Tuning a nanobody against an HTH myb-type domain-containing protein

The starting design is a 121-residue nanobody (VHH), modelled against an HTH myb-type domain-containing protein from Sphingomonadales. All structures and binding effects here are computed predictions, not experimental findings.

Target sequence: MNTETAPKEAVRKARKYCVAQKARDDRLLRCLRILEAAADEGKECPTNAYLADMLGYAAPNMASGVVSLLETMGFIKVQRGRRNRVVTIVKTGSRTAGTVTSRKPGDWTEDQDAILMDGLAEGVGFTEIGRIVHKSKHACISRFNKLAAEMGEQAI

Starting nanobody: EVQLVESGGGLVQAGGSLRLSCAASGRTFRLLATGWFRQAPGKERTFVARILWFTGKTYYADSVKGRFTISRDNAKNTVYLQMNSLKPEDTAIYYCAAKTSGSGLTSYDYWGQGTQVTVSS

In silico complex, binder last:
Amino acid sequence: MNTETAPKEAVRKARKYCVAQKARDDRLLRCLRILEAAADEGKECPTNAYLADMLGYAAPNMASGVVSLLETMGFIKVQRGRRNRVVTIVKTGSRTAGTVTSRKPGDWTEDQDAILMDGLAEGVGFTEIGRIVHKSKHACISRFNKLAAEMGEQAI
Amino acid sequence: EVQLVESGGGLVQAGGSLRLSCAASGRTFRLLATGWFRQAPGKERTFVARILWFTGKTYYADSVKGRFTISRDNAKNTVYLQMNSLKPEDTAIYYCAAKTSGSGLTSYDYWGQGTQVTVSS
Repeated sequence: MNTETAPKEAVRKARKYCVAQKARDDRLLRCLRILEAAADEGKECPTNAYLADMLGYAAPNMASGVVSLLETMGFIKVQRGRRNRVVTIVKTGSRTAGTVTSRKPGDWTEDQDAILMDGLAEGVGFTEIGRIVHKSKHACISRFNKLAAEMGEQAI
Repeated sequence: EVQLVESGGGLVQAGGSLRLSCAASGRTFRLLATGWFRQAPGKERTFVARILWFTGKTYYADSVKGRFTISRDNAKNTVYLQMNSLKPEDTAIYYCAAKTSGSGLTSYDYWGQGTQVTVSS
């Protein structure tokens, strides 16, 4: 049976595959249309929970997989922030509402912030940190001052 | 200005435990690391443990690894040193220190007055 030697079993398996593929393709298209509608209307990107509900999935992580697949296939671009995401529809250039502050080429990621601050705590200089995170010395100094001010305001 | 006040030192039998506290007061602006150091009579001050403020990573001297634990309580603005399985060799004045600014200094900027820990055999 697992070797697919019986003709009846091979036909049944091929039929099952075609049905599964069509259902997957339908969900991909439906997800893309939901995202396109949000972008065209200037609304925020739908949550994965909302998408899972609309696509008939039991859990939000399954909708997250569909969004990732659409991105990999080149139908959308996704900018992910701390609390949100902005989806751009490649065909039209339309974008869902909102902004993400950590996804531009010049922005600092959480990992880069950790390397900066832990490195300074360990006595590593700004120039060397800049080589590691691919930022200028000046950018590192500016980022440190910004992070330190934010921490000081909250700590006091 | 950062002020550091240690507490929790005292006399303890070998094999015993103590918990040191380091309460920070004043403005804690740009605190990068907080550490514990110790100095036995007639010897140089040596590193014991430190915690990095941003990520919470911890580091220990080999001589205390597995016996001492550094931790922090951000709500109380306090860093702790839990010292277990104490040995007479741990007898020293224990200092809390803070590294606050990335101004290019490699040493700790602020130091407490120290607290005596004595471990009797």

Numbering runs sequentially along each chain, not by an antibody scheme. The nanobody sits on a largely helical surface. In CDR1, F29 meets target G152, R30 lies against target F144 and A148, and L32 against target L120, A121 and F144. In CDR2, R50 and K57 form salt bridges with target E122 and D118 respectively, and T55 hydrogen-bonds to that D118. In CDR3, K99 rests on target A121.

Each trial mutates the incumbent, the best nanobody so far, and is judged against it.

Do L to W at position 32, Y to K at position 59 and K to V at position 99 weaken predicted binding?

Result: Yes, greatly. The variant cannot be placed reliably, so its contacts are unknown. Tryptophan may be too bulky for the space L32 fills beside target L120, A121 and F144, but the mutations cannot be separated.

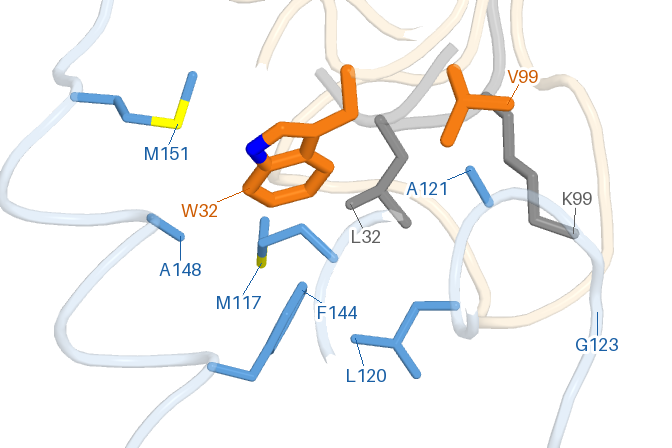
L to W at position 32 and K to V at position 99 near target L120, A121 and F144, with old side chains gray, new ones orange and target residues blue. Each close-up shows one of several predicted models, with close polar atoms joined by dashes; the description keeps to bonds found in a majority of the models.

Do R to N at position 27, L to F at position 52 and G to S at position 102 make a better predicted binder?

Result: No, a far poorer one, with no dependable binding mode. R27 has no lasting contact to lose, and G102 only grazes the target. L52 lies against target D118, A121 and E122, where a rigid ring might crowd the neighboring salt bridges.

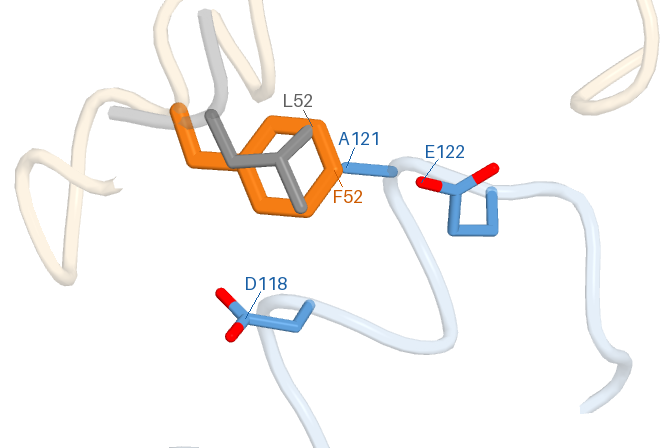
L to F at position 52, beside target D118, A121 and E122.

What is the expected effect of F to L at position 54, Y to H at position 59 and T to A at position 106?

Result: Binding is expected to diminish sharply, and the placement becomes uncertain. F54 spans target D113, A114, M117 and M151, a patch leucine may cover less well. Y59, against target E122, and the peripheral T106 change too.

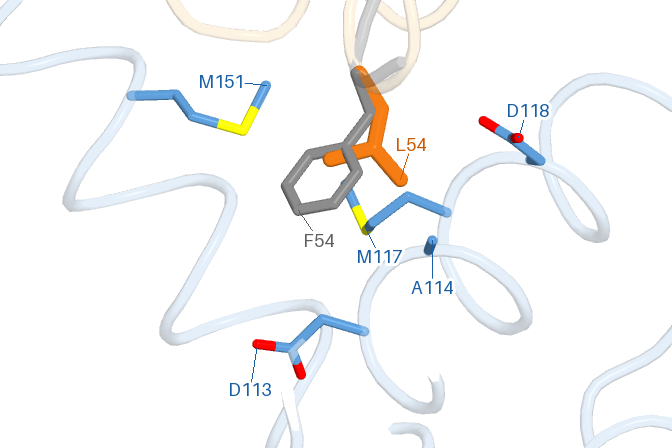
F to L at position 54, overlaid on the earlier pose near target A114, M117 and M151.

What do R to M at position 30, F to L at position 54 and Y to F at position 59 do to predicted affinity?

Result: They lower it steeply, leaving no trustworthy pose. Methionine keeps a long side chain for target F144 and A148, and position 59 loses only a hydroxyl. Suspicion falls again on leucine at 54, though it is not isolated.

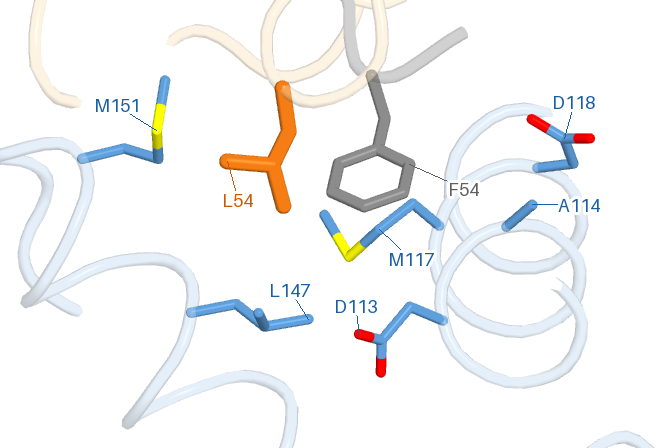
F to L at position 54, beside target M117, L147 and M151.

Do A to W at position 33 and F to Y at position 54 weaken predicted binding?

Result: Yes, it is weaker. Y54 keeps the old ring's contacts. Where A33 only brushes target A121, W33 presses against it and hydrogen-bonds to its backbone. However, the nanobody shifts, K57 loses its salt bridge to target D118, and K99 leaves target A121. The large indole probably displaces more than it adds.

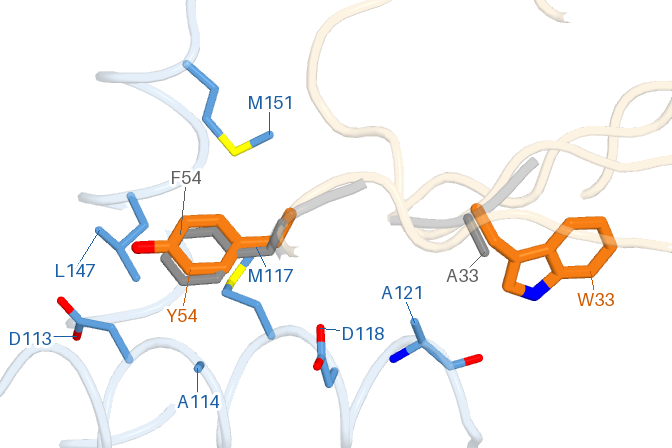
F to Y at position 54 and A to W at position 33, near target M117, D118 and A121.

Do R to I at position 30 and L to P at position 52 make a better predicted binder?

Result: No, a much poorer one that cannot be positioned with confidence. Isoleucine is a plausible partner for target F144 and A148. Proline, however, removes leucine's reach toward target D118, A121 and E122 and may distort CDR2.

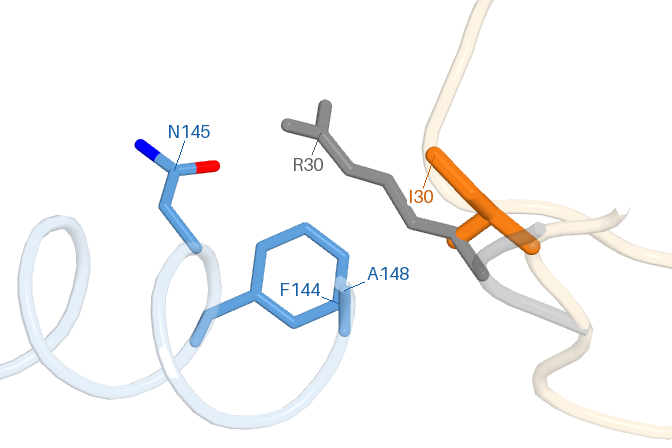
R to I at position 30, overlaid on the earlier pose near target F144, N145 and A148.

What is the expected effect of R to L at position 30, F to L at position 54 and K to I at position 99?

Result: Binding is expected to drop heavily, and no reliable complex emerges. All three mutated residues contact the target in the incumbent, so blame is hard to assign, but leucine at 54 again accompanies a collapse.

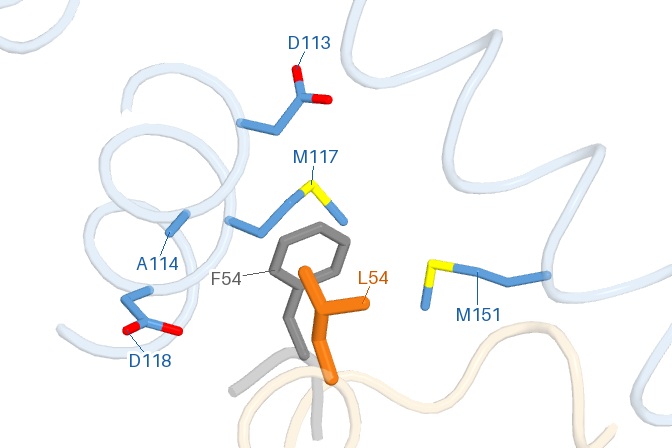
F to L at position 54, overlaid on the earlier pose near target D113, M117 and M151.

What do F to K at position 54 and G to I at position 102 do to predicted affinity?

Result: They lower it greatly, and the pose is unresolved. Lysine could in principle pair with target D113, but it offers no flat face to target M117 and M151. Isoleucine also adds branched bulk near target F126 and F144.

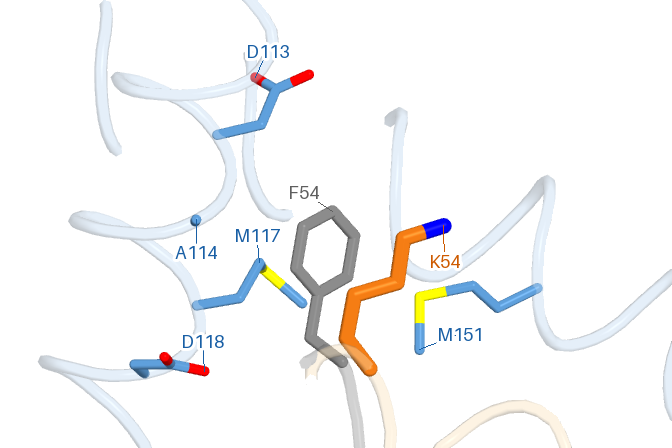
F to K at position 54, overlaid on the earlier pose near target D113, M117 and D118.

Do R to N at position 50 and F to V at position 54 weaken predicted binding?

Result: Yes, severely, with no credible placement. Asparagine cannot reproduce the salt bridge to target E122, and valine is much smaller than the ring it replaces. Either could matter.

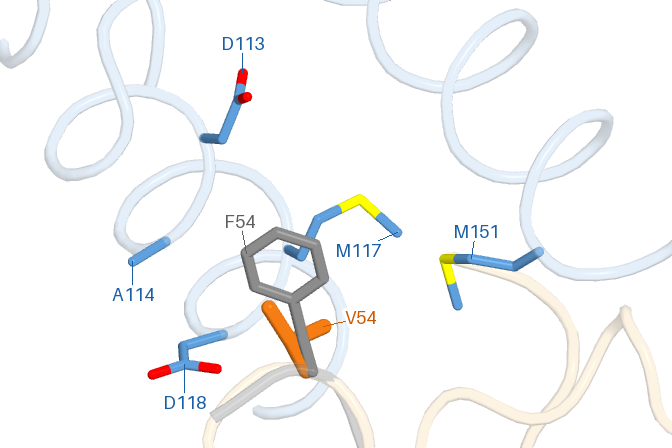
F to V at position 54, overlaid on the earlier pose near target A114, M117 and M151.

Do F to Y at position 54 and G to P at position 102 make a better predicted binder?

Result: Yes, a far better one, which becomes the incumbent. Y54 stays against target D113, A114 and M117, though not M151. Whereas G102 only skims target F126 and F144, P102 nestles against both and reaches target L120. Proline's nonpolar ring suits this cluster and may stiffen CDR3. The new contacts point to proline, although neither mutation is tested alone.

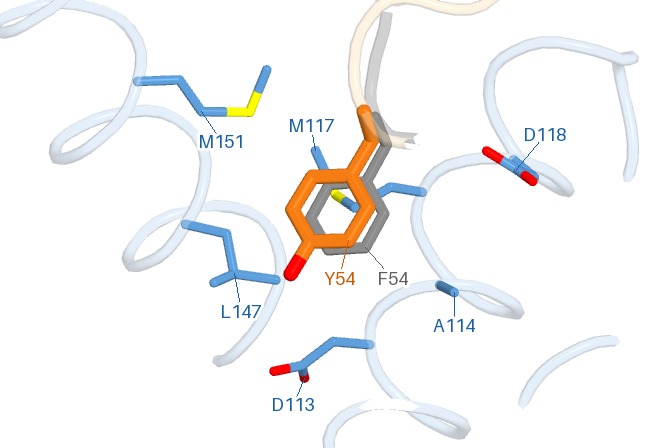
F to Y at position 54, with the old binder overlaid on the new pose near target D113, A114 and M117.

What is the expected effect of Y to F at position 54, P to N at position 102 and T to P at position 106?

Result: Binding is expected to diminish greatly. The pose moves, but F54 keeps tyrosine's partners and position 106 stays marginal. N102 still meets target F126 and F144 but loses L120, suggesting that a polar amide fits this oily cluster poorly.

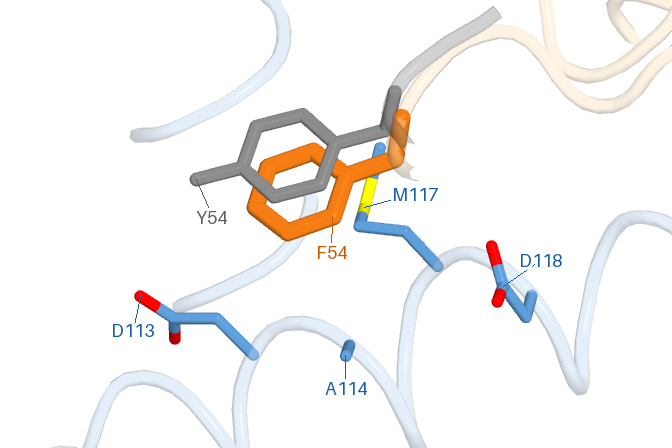
Y to F at position 54, with the old binder overlaid on the new pose near target D113, A114 and M117.

What do R to Y at position 50, K to N at position 57 and G to L at position 104 do to predicted affinity?

Result: They lower it. The salt bridges to target E122 and D118 both become hydrogen bonds from neutral side chains, and the nanobody shifts. N57 also reaches target P60, while L104 merely brushes target G123. Lost charge pairing is the likely cost.

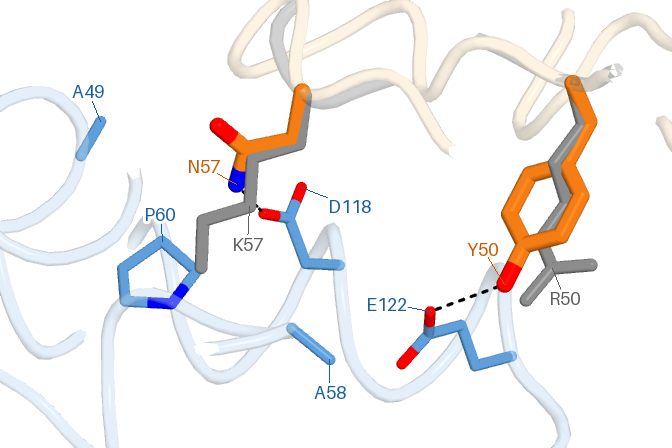
K to N at position 57 and R to Y at position 50, with the old binder overlaid on the new pose near target P60, D118 and E122.

Do R to I at position 30, L to G at position 105 and T to P at position 106 weaken predicted binding?

Result: No, they strengthen it, and all three carry forward. In the outgoing incumbent R30 rests only on target A148; after a shift in pose, I30 adds target F144 and M151, a good hydrophobic match. Positions 105 and 106 remain at the fringe, near target G123, though they may reshape the loop. The earlier loss involving I30 may therefore reflect its companion, P52.

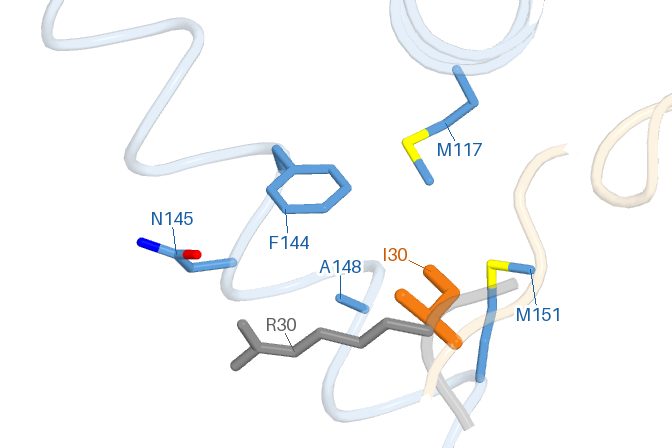
R to I at position 30, beside target F144, A148 and M151.

Do L to M at position 32 and P to D at position 102 make a better predicted binder?

Result: No, a poorer one. As the nanobody moves, M32 keeps target A121 and trades L120 for M117 and F144, while I30 gains target G152. D102 holds none of proline's contacts, probably because a carboxylate is costly to bury among nonpolar residues.

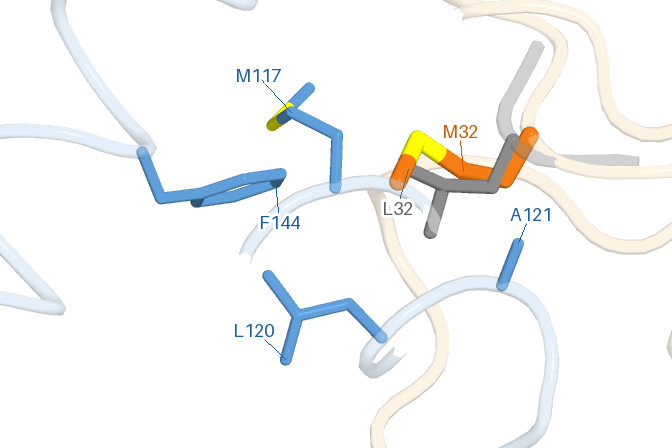
L to M at position 32, beside target M117, L120, A121 and F144.

What is the expected effect of F to S at position 29, Y to K at position 59 and S to T at position 103?

Result: Binding is expected to improve, and this variant becomes the incumbent. Positions 29 and 59 lose faint contacts with target G152 and E122, while T103 gains a light touch on target F126. These small changes do not explain the gain.

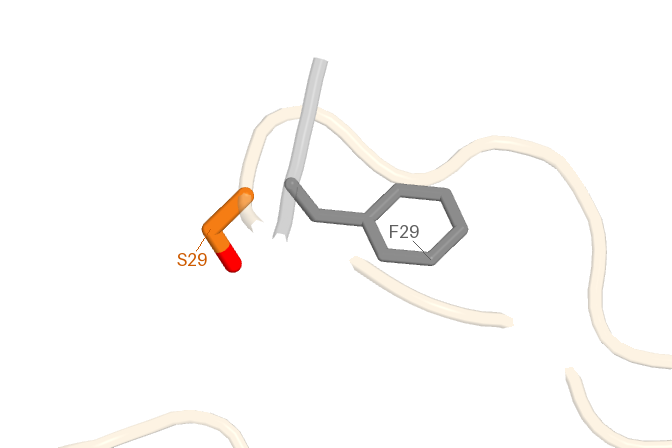
F to S at position 29, with no target residue close enough to be drawn.

The best design overall is this last incumbent, with a confidently modelled interface and far better predicted binding than the start. It carries S29, I30, Y54, K59, P102, T103, G105 and P106.

Final nanobody: EVQLVESGGGLVQAGGSLRLSCAASGRTSILLATGWFRQAPGKERTFVARILWYTGKTKYADSVKGRFTISRDNAKNTVYLQMNSLKPEDTAIYYCAAKTSPTGGPSYDYWGQGTQVTVSS

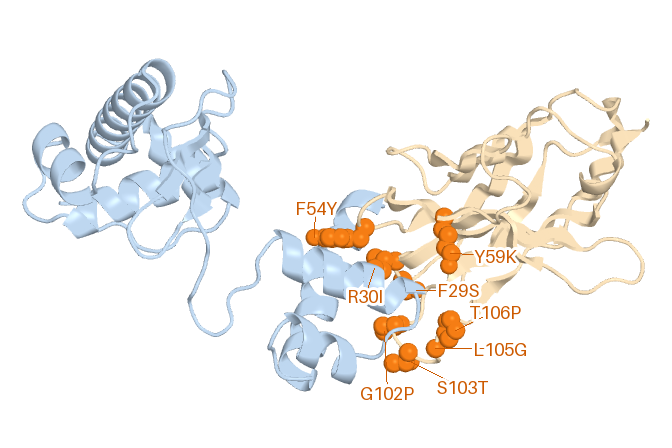
The final complex, with the target pale blue, the binder pale orange and side chains that differ from the start as orange spheres.

What does this target want from a binder?

The predictions favor nonpolar cover for its hydrophobic patches: proline at binder position 102 against target L120, F126 and F144, isoleucine at 30 against target F144, A148 and M151, and an aromatic ring at 54 over target D113, A114, M117 and M151. They also favor positive charge opposite its acids, with R50 facing target E122 and K57 facing target D118, supported by the T55 hydrogen bond. Binder L32 and K99 remain against target A121, and L52 against target D118 and E122.

Since mutations always come in groups, the warnings are inferences. The predictions disfavor non-aromatic residues at 54, asparagine or aspartate at 102, phenylalanine or proline at 52, tryptophan at 32 or 33, and giving up the salt bridges, even in exchange for hydrogen bonds.